# A nanobody against an archaeal Smr domain

An aspartate on a helix, flanked by glutamates and hydrophobic side chains, marked the centre of this site on the Smr domain-containing protein from Candidatus Lokiarchaeota archaeon. All structures and changes in binding described here were computed, not measured.

Target sequence: MELDIHGMTLLEAIDEIVYSLEECRTKGDNEMNIIHGFRHGKVLKDYVQSKGFIKEMKKAGFTLIRKESQNQGQSLFNIRNV

Starting nanobody: QVQLVESGGGSAQPGGSLRLSCAVSGSDFRVVLAGWFRQAPGKQRELVARINIVIGTTNYADSVKGRFTISRDNGWNTVYLQSNSLKPEDSAVYYCNVNVRNLATRGYEEYWGQGTQVTVSS

Numbering is sequential along each chain and follows no antibody scheme. The aspartate, D15, formed an acidic patch with the target's E12 and E16, beside its hydrophobic L11, I14 and V18. Each step edited the reference, meaning the best nanobody so far, and its edits were kept only if the variant became the new reference.

## CDR2 and the acidic patch

Step 1 was I55->F + R106->N + Y108->H. In CDR2, I55 had rested against target I14 and E56. In CDR3, R106 had no stable partner, while Y108 lay on target E12 and D15 and hydrogen-bonded to D15 and E16. The edits were predicted to impair binding. No reliable pose emerged, but histidine may have been too short to replace the tyrosine's bonds.

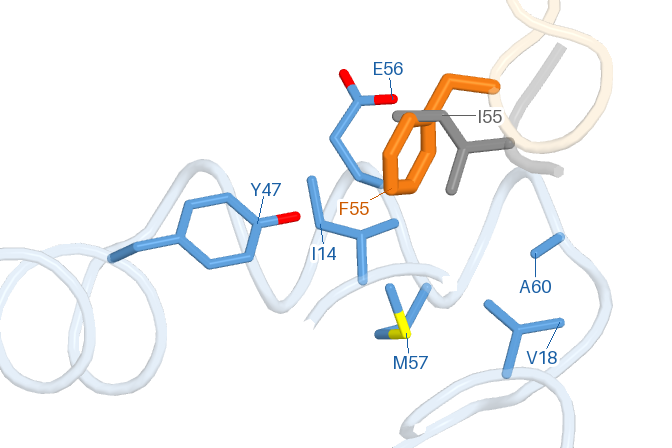
I55->F near target I14, V18 and E56, with the old side chain gray, the new one orange and target residues blue. Each close-up shows one of several predicted models, with close polar atoms joined by dashes; some don't hold up in repeat predictions, and the text doesn't count them.

Step 2, I55->Y + R106->H + Y108->N, changed the same two contact residues and the free arginine. The modelled interaction got weaker, and its geometry was uncertain. Asparagine probably lacked the reach of Y108, though a ring at position 55 could also have fitted poorly.

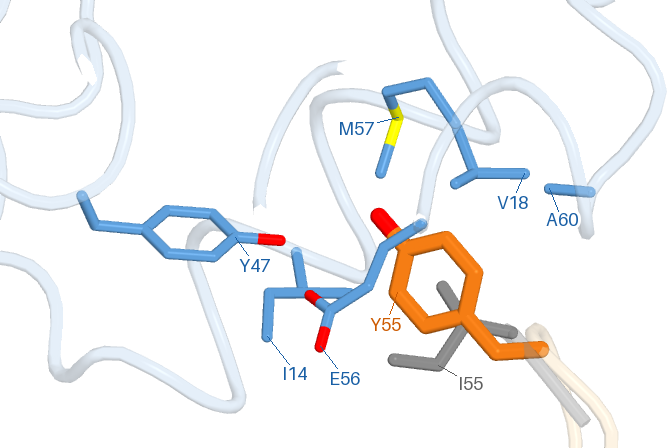
I55->Y laid onto the reference pose, near target I14, Y47 and E56.

Step 3 combined R30->K + V32->Q + Y108->H. Besides the tyrosine on the acidic patch, it replaced two CDR1 residues: R30, salt-bridged to target D15, and V32, touching target L11 and D15. The predicted effect was negative. The nanobody could not be placed with confidence; lysine kept the charge but may have missed arginine's broader hydrogen bonding.

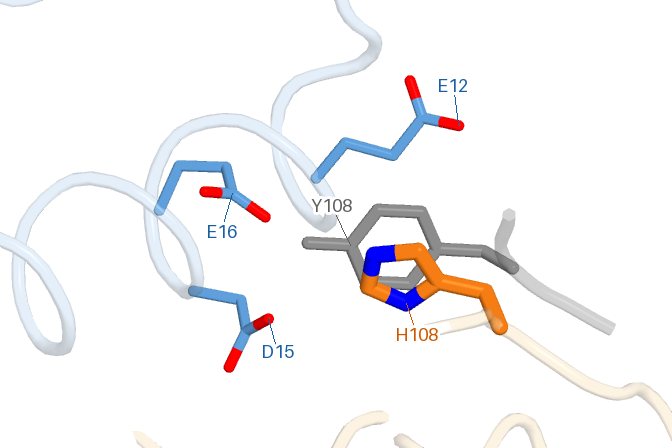
Y108->H beside target E12, D15 and E16.

## Around the target's L11, I14 and V18

Step 4 was L33->E + L103->S + G107->R. L33 in CDR1 had touched target L11, and the two CDR3 residues had no lasting contacts. This was computed to be favorable, and the variant became the reference. E33 still touched L11, S103 and R107 stayed free, and the binder's R30 gained packing against target Y19. That contact may have helped, but no single edit could be credited.

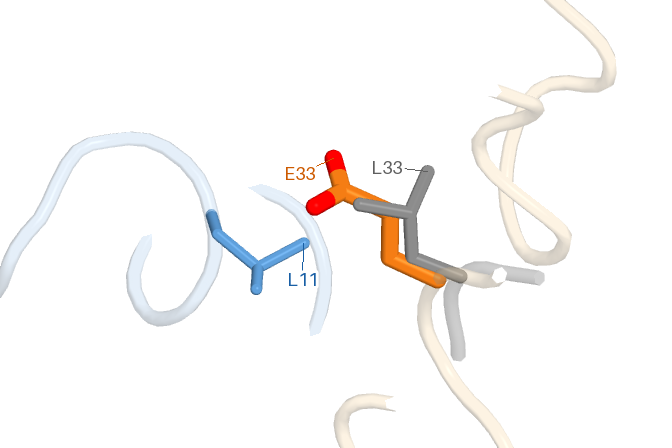
L33->E next to target L11.

In step 5, E33->Q + V54->G + R101->T altered one contact in each loop. E33 had met target L11, V54 had covered target I14, D15 and V18, and R101 had formed a salt bridge with target E16. Affinity was expected to be greatly reduced. There was no dependable pose, but losing both a hydrophobic side chain and a complementary charge was a plausible cause.

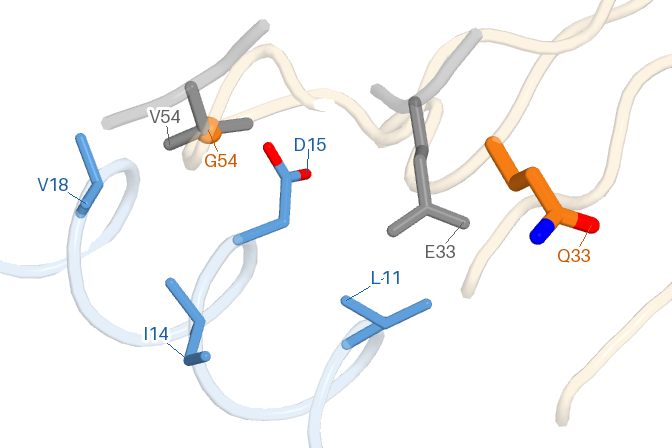
V54->G + E33->Q with target L11, I14, D15 and V18.

Step 6 made T57->I + N99->D + Y108->F. T57 in CDR2 had grazed target E56 and K59, N99 in CDR3 had touched target L11, and Y108 had bonded to target D15 and E16. The modelled interaction got much weaker, with no settled pose. Removing the hydroxyl while adding a negative charge probably suited this acidic surface poorly.

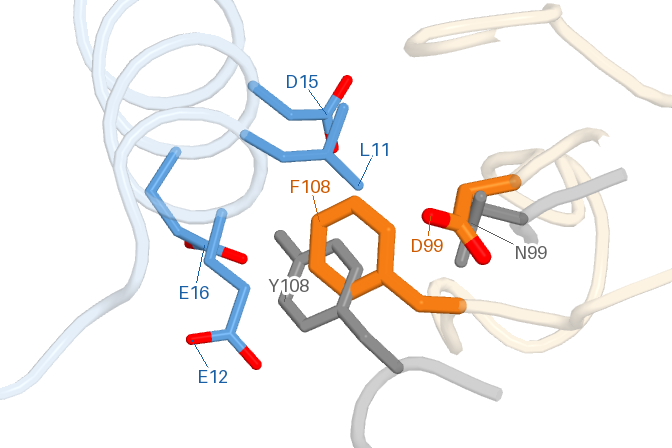
Y108->F + N99->D with target L11, E12, D15 and E16.

Step 7 was N52->Y + I55->V + Y108->F. N52 in CDR2 had brushed target L11 and I14, I55 had leaned on target I14 and E56, and Y108 had bonded to the acidic patch. The combination was computed to be strongly unfavorable. No clear pose resulted. The missing hydroxyl was again a suspect, as were crowding at 52 and reduced packing at 55.

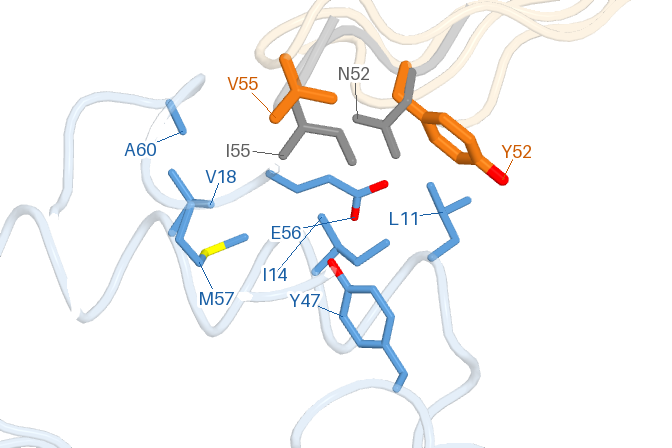
I55->V + N52->Y laid onto the reference pose, near target L11, I14 and E56.

Step 8, R30->Y + V54->F + T57->R, replaced the arginine on target D15 and Y19, the valine on target I14, D15 and V18, and the threonine skimming target E56 and K59. It was predicted to impair binding severely. Placement was unreliable, but tyrosine could not keep the salt bridge, and phenylalanine may have been too bulky against the helix.

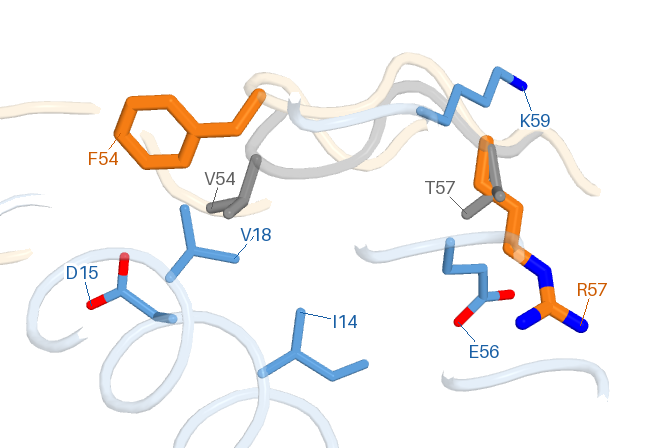
V54->F + T57->R laid onto the reference pose, near target I14, V18, E56 and K59.

Step 9 was V32->A + V54->A. V32 had contacted target L11 and D15, and V54 target I14, D15 and V18. The pair was expected to enhance affinity and entered the reference. A32 kept only D15 and A54 only V18. However, the binder's R30 gained packing on D15 and a salt bridge to target E16, and its R101 gained packing on E16. Smaller side chains may have let both arginines settle closer to the acids.

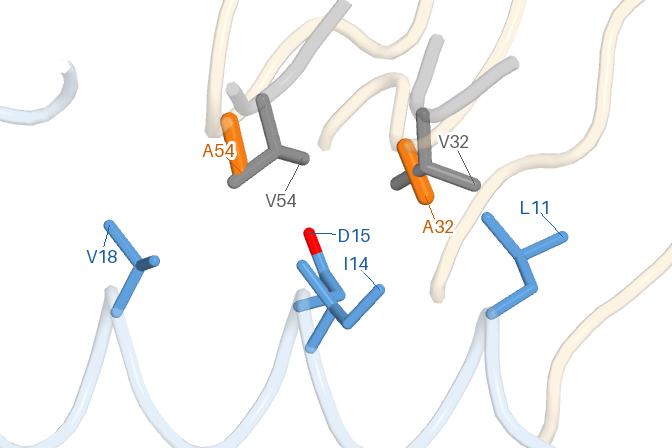
V54->A + V32->A with target L11, I14, D15 and V18.

Step 10 brought I55->V + T57->I + S103->L. I55 had sat against target I14 and E56, T57 had lightly touched target E56 and K59, and S103 had been free. The predicted effect was strongly negative. V55 kept both partners and I57 packed against E56, but the binder's R30 lost its packing on target D15. These modest shifts did not explain so large a drop.

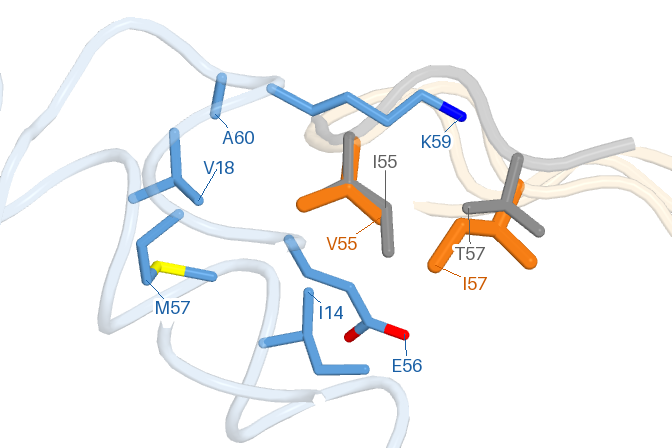
I55->V + T57->I with target I14, E56 and K59.

## The target's D15 and E16

Step 11 was R30->K + R101->N + Y108->R. R30 had bridged target D15 and E16, R101 had paired with E16, and Y108 had hydrogen-bonded to both. The modelled interaction became far weaker, and no trustworthy pose was found. Net charge was unchanged, suggesting that the patch needed particular side-chain shapes as well as positive charge.

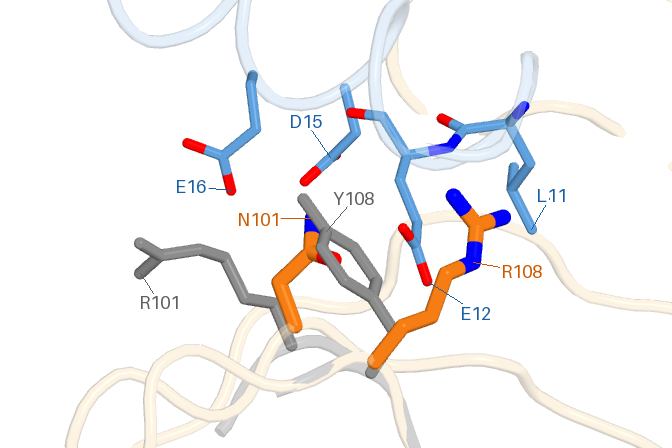
Y108->R + R101->N laid onto the reference pose, near target E12, D15 and E16.

Step 12 changed the same three partners of the acidic patch through R30->Y + R101->K + Y108->V. This was expected to reduce affinity sharply. The pose was unresolved, plausibly because one lysine could not replace a network of two arginines and a tyrosine.

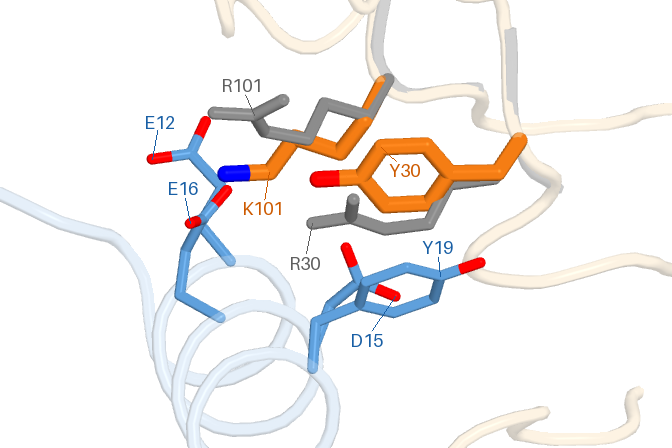
R30->Y + R101->K laid onto the reference pose, near target D15, E16 and Y19.

Step 13 paired T57->S + Y108->F. T57 had only grazed target E56 and K59, whereas Y108 had lain across target E12, D15 and E16, bonding to the last two. The result was computed to be highly unfavorable. S57 still grazed E56, and F108 touched target L11, E12 and D15 without hydrogen bonds. In the binder, R101 gained a salt bridge to D15, but R30 lost its bridge to E16, and both R30 and A32 lost packing on D15. The hydroxyl probably organized this network, although its removal was not tested alone.

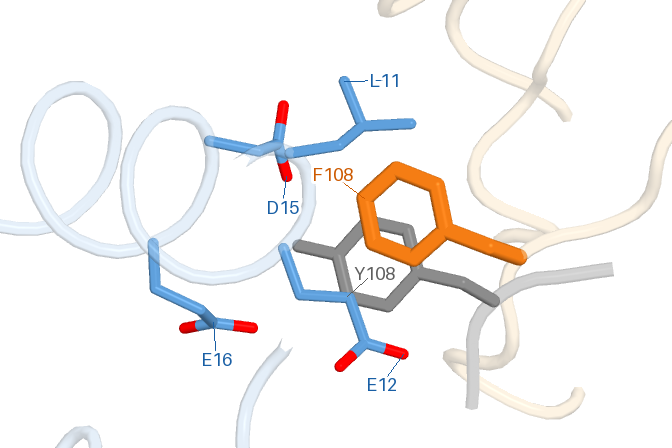
Y108->F with target L11, E12, D15 and E16.

Step 14 was I55->H + G56->W + R101->K. I55 had contacted target I14 and E56, its neighbour G56 had no regular partner, and R101 had packed and paired with target E16. The edits were predicted to impair binding greatly. With no credible pose, possible causes included polarity at 55, bulk at 56 and a poorer salt bridge from lysine.

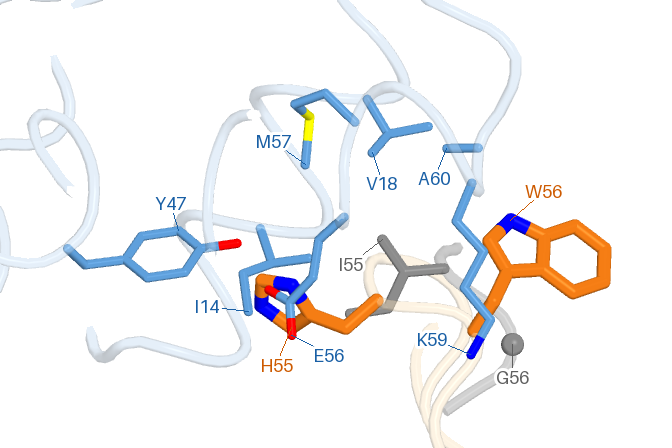
I55->H + G56->W laid onto the reference pose, near target I14, E56 and K59.

## Contacts with the target's L11

Step 15 made N52->I + N99->Y + R106->G. N52 had scarcely reached target L11 and I14, N99 had touched L11, and R106 had been free. The predicted effect was positive, and this variant became the reference. I52 and Y99 both packed against L11, while G106 made no lasting contact. Replacing two polar amides likely gave the leucine a better hydrophobic cover, though the edits were not separated.

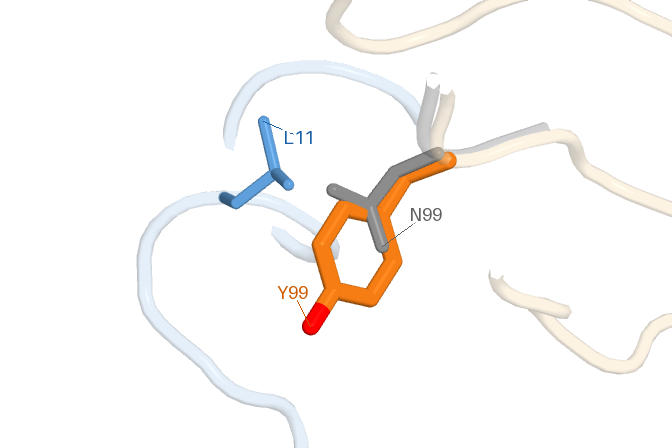
N99->Y next to target L11.

Step 16 was A32->V + I52->Y + Y99->N. A32 had touched target D15, and I52 and Y99 target L11. The modelled interaction weakened greatly. All three new residues touched L11, and V32 also D15, but the binder's R30 lost its salt bridge to target E16 and R101 its packing there. Both contacts had appeared in step 9, which suggested that a small residue at 32 made room for them.

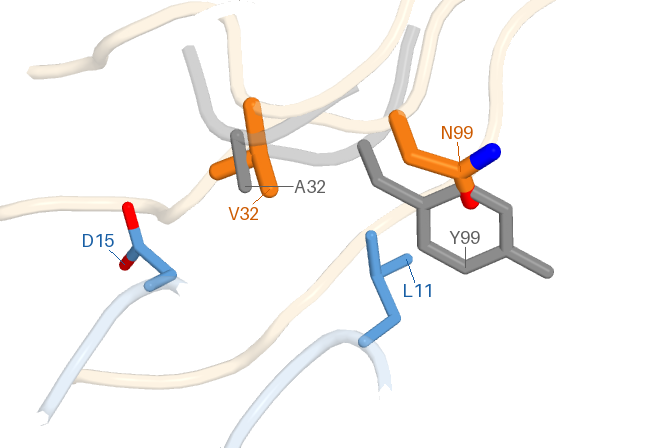
A32->V + Y99->N with target L11 and D15.

## Acidic residues at the centre and rim

Step 17, I55->E + R101->L + Y108->R, replaced the isoleucine on target I14 and E56, the arginine on target E16 and the tyrosine spanning the acidic patch. It was computed to be very unfavorable. No pose was convincing, but leucine could not form the salt bridge, and glutamate may have been repelled by E56.

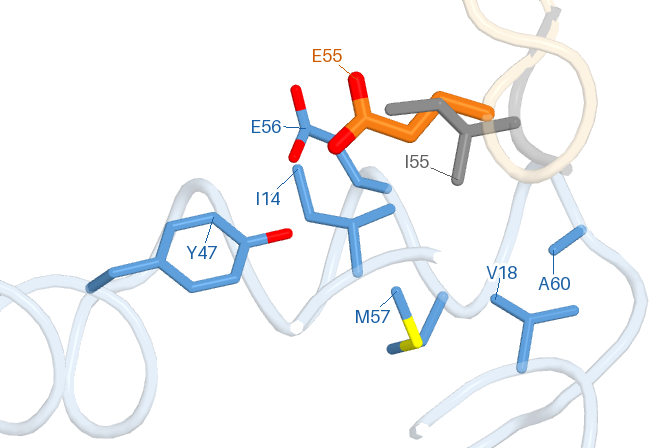
I55->E laid onto the reference pose, near target I14, V18 and E56.

Step 18 was R30->E + V31->I + T57->L. R30 had bridged target D15 and E16 and rested on target Y19. V31 had brushed D15, and T57 target E56 and K59. Affinity was expected to fall steeply. The complex was poorly defined, most likely because the charge reversal set a carboxylate against two others.

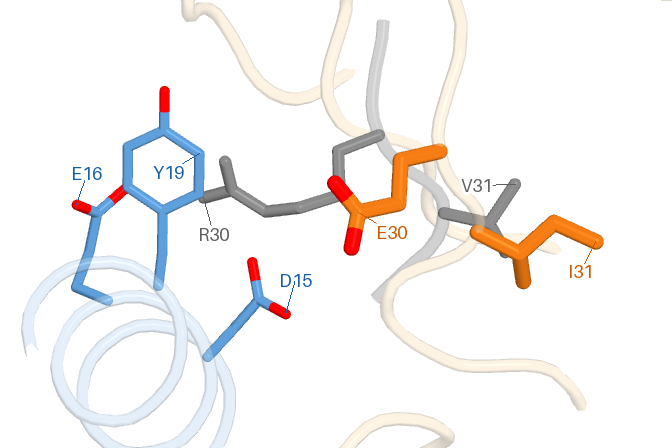
R30->E + V31->I with target D15, E16 and Y19.

## The whole interface

The best design came from step 15 and carried V32->A + L33->E + N52->I + V54->A + N99->Y + L103->S + R106->G + G107->R. It was predicted to bind far better than the starting nanobody, with moderate confidence in the modelled interface.

Final nanobody: QVQLVESGGGSAQPGGSLRLSCAVSGSDFRVAEAGWFRQAPGKQRELVARIIIAIGTTNYADSVKGRFTISRDNGWNTVYLQSNSLKPEDSAVYYCNVYVRNSATGRYEEYWGQGTQVTVSS

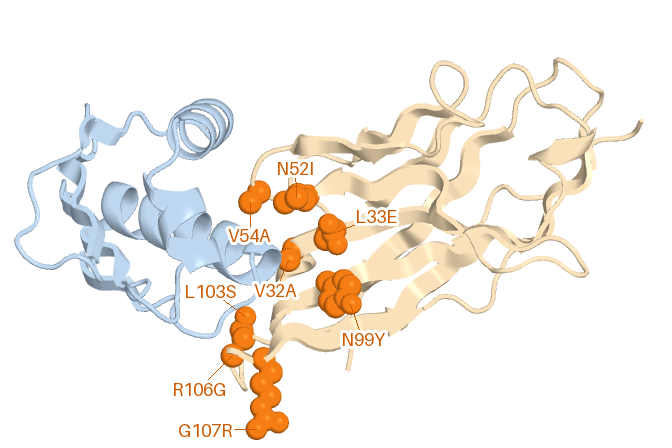
The final complex, with the target pale blue, the binder pale orange and side chains that differ from the start as orange spheres.

The predictions favored arginines at binder positions 30 and 101 and a tyrosine at 108, supplying salt bridges and hydrogen bonds to target D15 and E16. Around that core they favored I52 and Y99 against target L11, where E33 was also accommodated, I55 against target I14 and E56, and alanines at 32 and 54 close to the helix.

Because edits always came in groups, these preferences remained inferences. The predictions argued against replacing either arginine, removing the Y108 hydroxyl, exchanging I55, placing aromatic bulk at 52 or 54, and pointing negative charge at the target's acids.